Q: The target is a bacterial cold shock domain-containing protein: MARGTIKWFNGDKGYGFIQAENGGRDIFVHRTAVEGLGFNEVLREGELVEYTLRQTPKGPQAVDVERLQDQLL

The starting binder is: HEFIKNLTMFFGRVENVILVRVIAPEGYSKRDVLYSAKRRLGVDVDKGLEVLSETDTIIDVRIGDREYDFVRMSENTYYLLFLEQ

A model of the two together, with the target as the first chain:
Amino acid sequence: MARGTIKWFNGDKGYGFIQAENGGRDIFVHRTAVEGLGFNEVLREGELVEYTLRQTPKGPQAVDVERLQDQLL
Amino acid sequence: HEFIKNLTMFFGRVENVILVRVIAPEGYSKRDVLYSAKRRLGVDVDKGLEVLSETDTIIDVRIGDREYDFVRMSENTYYLLFLEQ
Repeated sequence: MARGTIKWFNGDKGYGFIQAENGGRDIFVHRTAVEGLGFNEVLREGELVEYTLRQTPKGPQAVDVERLQDQLL
Repeated sequence: HEFIKNLTMFFGRVENVILVRVIAPEGYSKRDVLYSAKRRLGVDVDKGLEVLSETDTIIDVRIGDREYDFVRMSENTYYLLFLEQ
């Protein structure tokens, strides 16, 4: 379980990257990996997320991504 | 721009997104890496590359009928991303 912020997200294409909280490589995220993300919703740059890191031969990938709301309130 | 001899590419897929991880030697510009990756893919309908937008880390480009996001992750690691159909 790791935390990071959305570095960049392309809403039209449905993917982006997470900047890990404690440094390291940026992590790919697909919209389908984000829990509770509606069809018309997009991730916002700077949005805080919690995720599970999956290392694959093609690089790190975020799964089970959860948007966190404590910085908004 | 210079052809990069020691460029390695790994293909992956997540849903409808093709991800190509590109490993290149340090010291090349991200555009040099992009052009070399394009040549290695061998898919260049018009031989043209149209830059749609560019930031310090991302180039959004059109090659033929397809859009790509080219992202610099570090000095020697990049991703070329596009939608499969």

All structures and binding outcomes here are computed, not measured.

Is changing the binder's D to I at position 69 and M to H at 73 harmful or helpful?

A: Very harmful, the predictions suggest. D69 lies against target W8, forms a salt bridge with K13 and hydrogen-bonds to Y15, while M73 meets target F17 and D26. Isoleucine cannot make those polar bonds, but this design has no reliable modelled placement, and either change could be responsible.

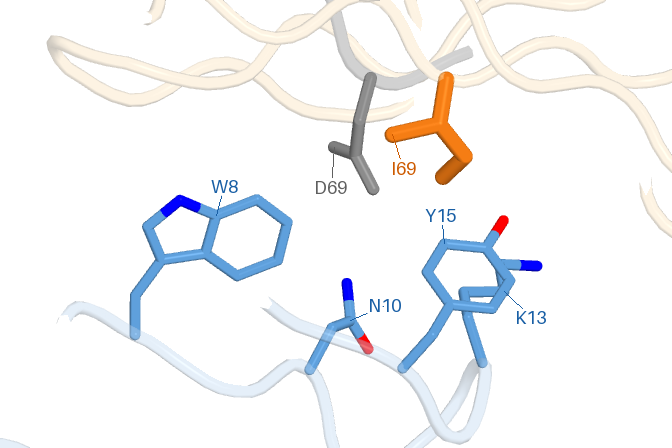
D to I at 69 near target W8, N10, K13 and Y15, with the old side chain gray, the new orange and target residues blue. Throughout, dashed lines are the polar contacts of just the one model drawn; some don't hold up in repeat predictions, and the text doesn't count them.

Q: What's the binding outcome of M to L at 73 alone?

A: A predicted improvement, making this the running best. This strand residue keeps target F17 and leaves D26. Leucine, being less flexible, may settle more readily against the aromatic ring.

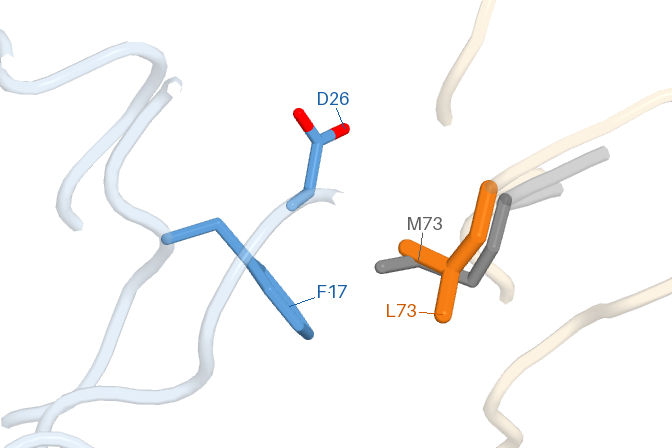
M to L at 73, with target F17 and D26.

Q: After I to V at 58 and D to Q at 60, does the binder attach better?

A: Yes, it is predicted to, and both carry forward. Position 58 stays against target W8, while 60 trades its salt bridge with target K13 for a slight touch on N10. Backbone hydrogen bonds to target K7 and K58 appear as other polar contacts disappear, so the cause is unclear.

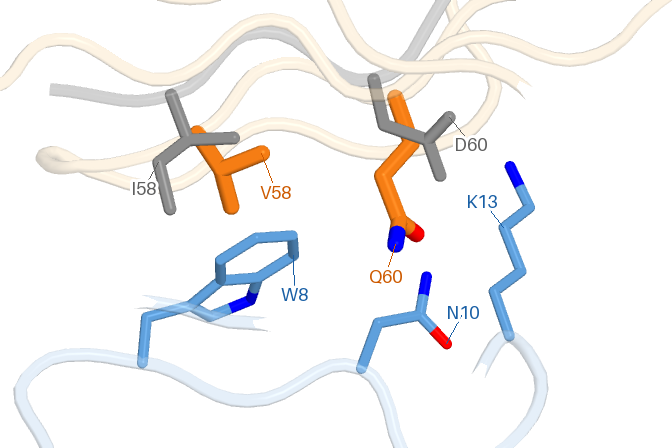
I to V at 58 and D to Q at 60, with target W8, N10 and K13.

Q: Do V to T at 14, L to W at 19, V to L at 58 and Y to V at 79 reduce affinity?

A: Yes, predicted affinity falls sharply. Position 19 shifts from target F28 to K58, while the others keep their partners. Tryptophan may be too bulky there, or valine may cover target F17 less well than tyrosine.

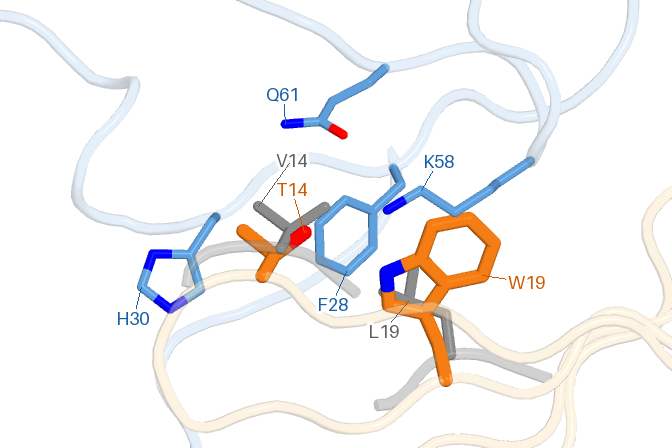
V to T at 14 and L to W at 19, with target F28, H30, K58 and Q61.

Q: Is K to D at 5 harmful or helpful?

A: Neither, by prediction, so the running best stands. This loop position has no lasting target contact with either charge, which may explain the tolerance.

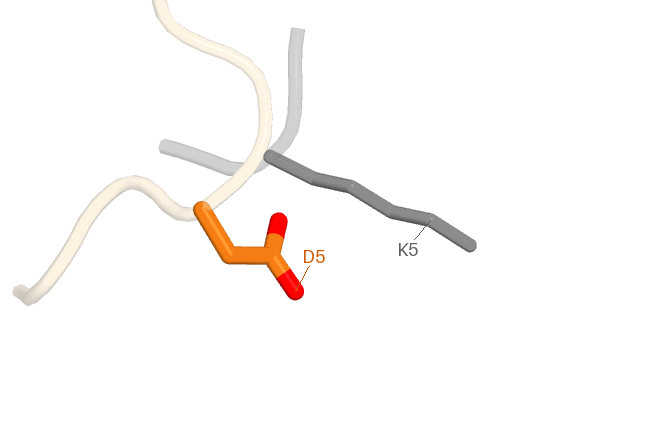
K to D at 5, with no target residue near enough to draw.

Q: What comes of V to K at 14 and L to K at 73?

A: A large reduction in predicted binding. Position 14 still reaches target F28, but 73 loses target F17 and its backbone hydrogen bond to K7, only grazing R25 and D26. Charged side chains probably suit this aromatic surface poorly.

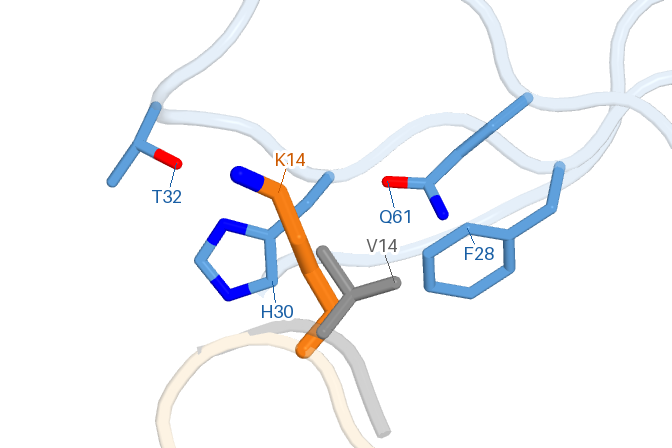
V to K at 14, with target F28, H30, T32 and Q61.

Q: Does the binder attach better with R to E at 21, E to K at 67, V to L at 71 and L to P at 83?

A: No, it is expected to attach far less well, and no dependable arrangement emerges. Beforehand, V71 rests on target W8 and F17, and L83 on target K13 and Y15. Proline may disrupt its strand, though any of these changes could contribute.

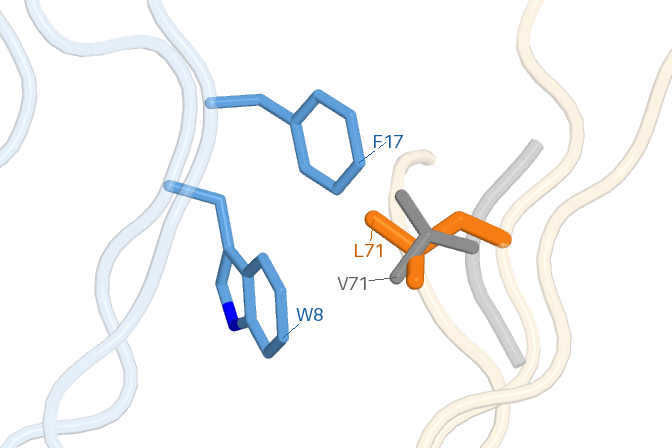
V to L at 71, with target W8 and F17.

Q: Do R to E at 39, Y to H at 78, F to W at 82 and L to E at 83 reduce affinity?

A: No, predicted affinity increases, giving a new running best. Positions 39 and 78 make no stable target contact, and 82 still just brushes target Y15. Position 83 leaves Y15 but stays against target K13, where a negative charge plausibly helps, although no salt bridge appears. Binder Y79 also regains a hydrogen bond to the backbone of target K58.

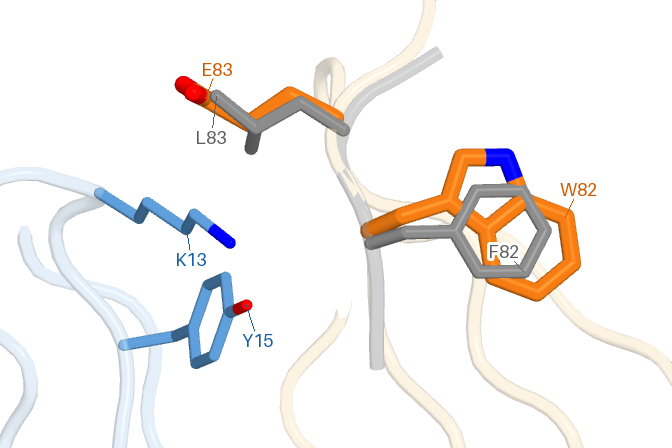
L to E at 83 and F to W at 82, with target K13 and Y15.

Q: Are F to Y at 11 and W to R at 82 harmful or helpful?

A: Harmful, as modelled. Position 11 loses its faint contact with target K58, and 82 still skims target Y15. Such marginal contacts don't explain the decline.

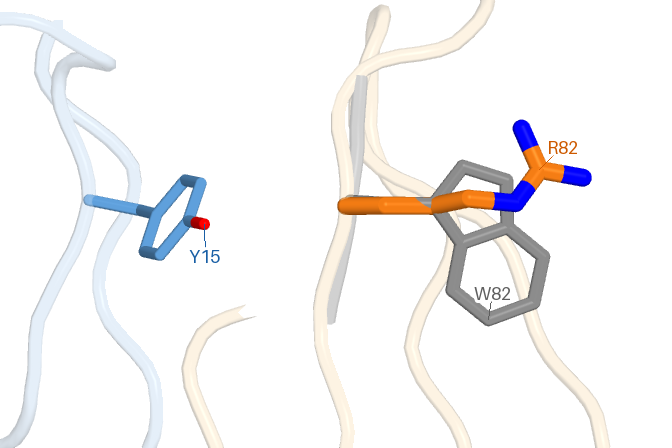
W to R at 82, with target Y15.

Q: What's the outcome of N to D at 16, L to I at 19, K to L at 38 and V to L at 61?

A: A computed improvement, and all carry forward. I19 keeps target F28 and adds K58, perhaps fitting between the ring and lysine's hydrocarbon stem. Position 16 loses a light touch on target H30, while 38 and 61 remain off the interface.

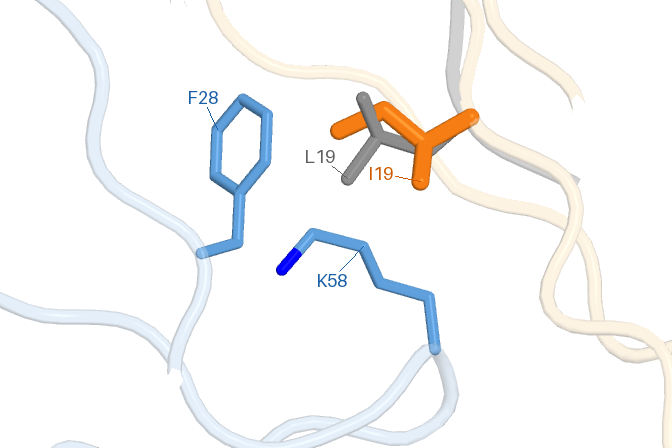
L to I at 19, with target F28 and K58.

Q: After F to V at 10, L to I at 73, L to V at 81 and E to D at 83, is attachment better?

A: No, it is predicted to be much weaker. V10 meets target P57 and D83 keeps target K13, but 73 loses its backbone bond to target K7. Position 81 retains target Y15 while losing F17 and F28, suggesting valine is too short to span those rings, though its effect isn't isolated.

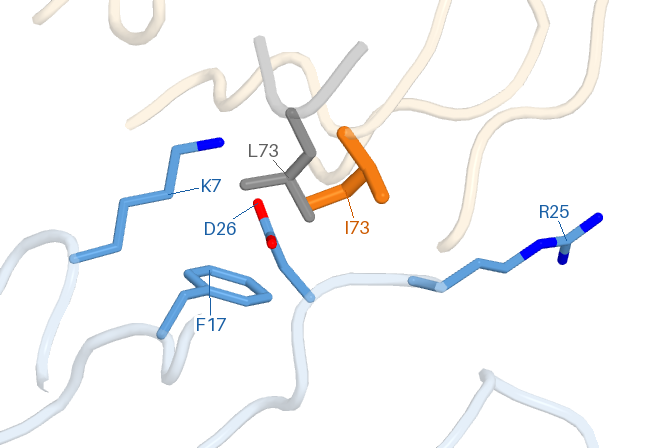
L to I at 73, with target K7, F17, R25 and D26.

Q: Do R to I at 21 and E to R at 83 reduce affinity?

A: Yes, modelled affinity drops steeply. Despite sitting near the like-charged target R25, binder R21 leans on target K58 and G59, contacts that isoleucine loses. Arginine at 83 also puts positive charge against target K13. Both effects could hurt.

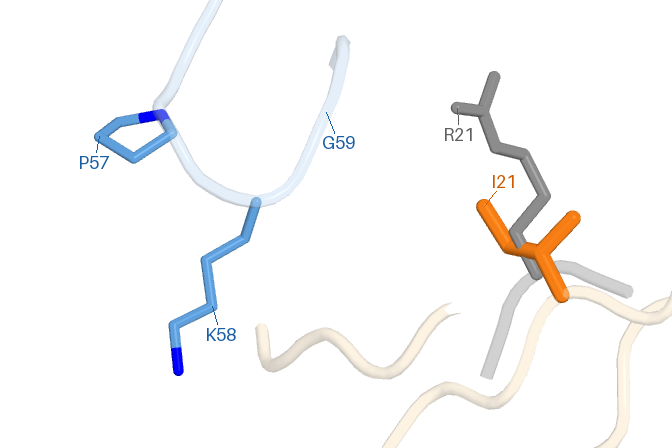
R to I at 21, with target P57, K58 and G59.

Q: Do F to Y at 10, D to S at 69, V to P at 71 and Y to S at 79 help or harm?

A: They harm predicted binding greatly, leaving the binder's placement uncertain. In the running best, D69 bonds to target N10, K13 and Y15, while V71 and Y79 cover target F17. Serines may be too small to substitute, and proline may distort the strand.

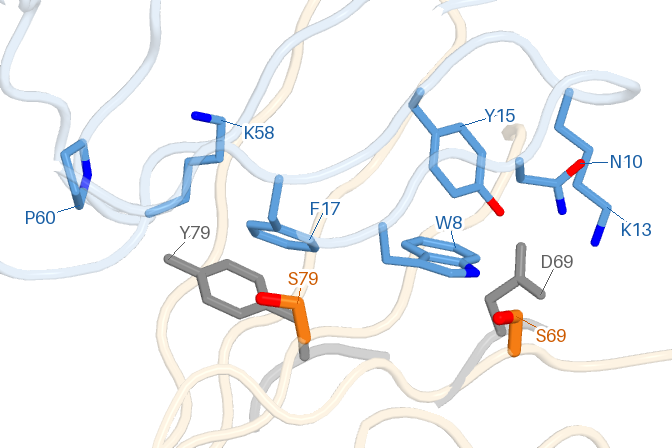
D to S at 69 and Y to S at 79, overlaid on the earlier design's pose, with target residues including W8, K13, Y15, F17 and K58.

Q: What's the outcome of I to L at 19 alone?

A: A reduction in predicted binding, so isoleucine stays. Leucine keeps target F28, but both it and binder R21 lose target K58. Since these isomers differ only in branching, shape appears to matter here.

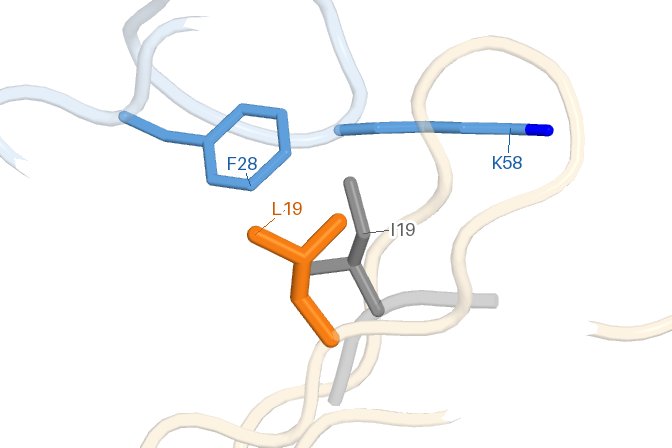
I to L at 19, with target F28 and K58.

Q: Does the binder attach better after I to M at 19, E to D at 67, D to K at 69 and E to H at 83?

A: No, far less well in the prediction, with no trustworthy placement. Binder E67, D69 and E83 all contact target K13 beforehand, so lysine at 69 may turn attraction into repulsion. Losing isoleucine's fit at 19 could add to that.

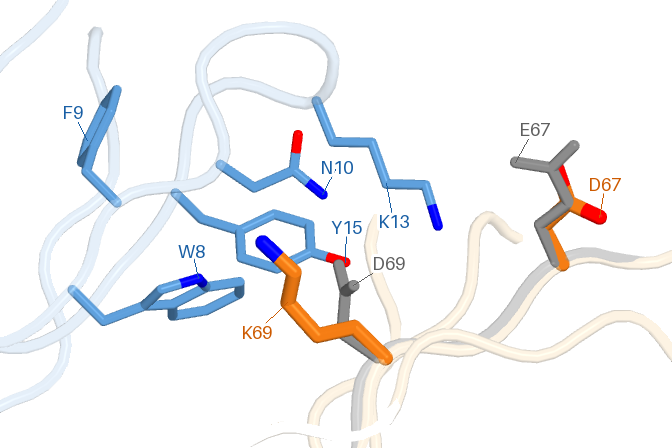
D to K at 69 and E to D at 67, overlaid on the earlier design's pose, with target W8, F9, N10, K13 and Y15.

Q: Do L to M at 73, Y to H at 79, W to F at 82 and E to L at 83 reduce affinity?

A: Yes, computed affinity decreases greatly. Positions 73 and 79 still touch target F17 but lose their hydrogen bonds to target K7 and K58, respectively. Position 82 still grazes target Y15, and 83 meets target K13 without a complementary charge. The polar losses may together explain the drop.

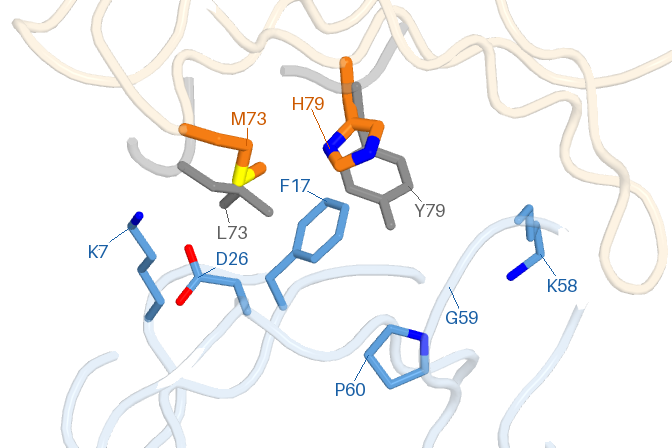
L to M at 73 and Y to H at 79, with target residues including K7, F17, D26 and K58.

Q: Which design is best overall?

A: The one that adds D16, I19, L38 and L61 to the changes kept earlier. It has a confidently modelled interface and is predicted to bind far better than the start: HEFIKNLTMFFGRVEDVIIVRVIAPEGYSKRDVLYSALERLGVDVDKGLEVLSETDTVIQLRIGDREYDFVRLSENTHYLLWEEQ

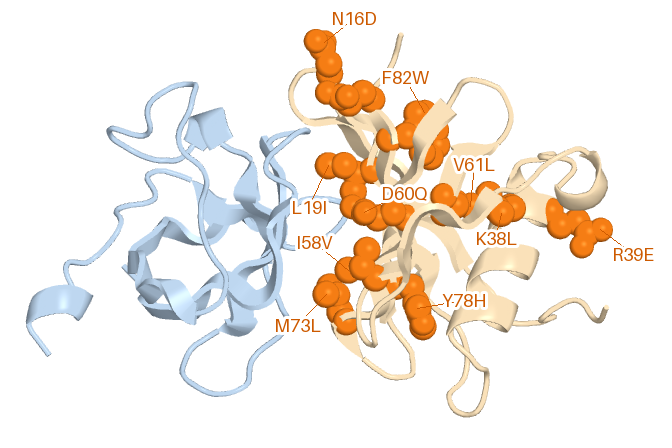
The whole final complex, with the target pale blue, the binder pale orange and side chains differing from the start as orange spheres.

Q: What does this target want from a binder?

A: The predictions favor strands that lay nonpolar side chains over target W8, Y15, F17 and F28: valines at binder positions 14, 17, 58 and 71, isoleucine at 19, and leucines at 73 and 81. Single changes support the choices at 19 and 73; the rest are inferred from contacts and grouped changes.

Around that patch, they favor aspartate at 69 for target N10, K13 and Y15, glutamates at 67 and 83 near target K13, and tyrosine at 79 and arginine at 21 reaching the target's K58 loop. They disfavor designs with prolines in the contacting strands, lysines on the aromatic patch, smaller residues at 79 or 81, or positive charge facing target K13.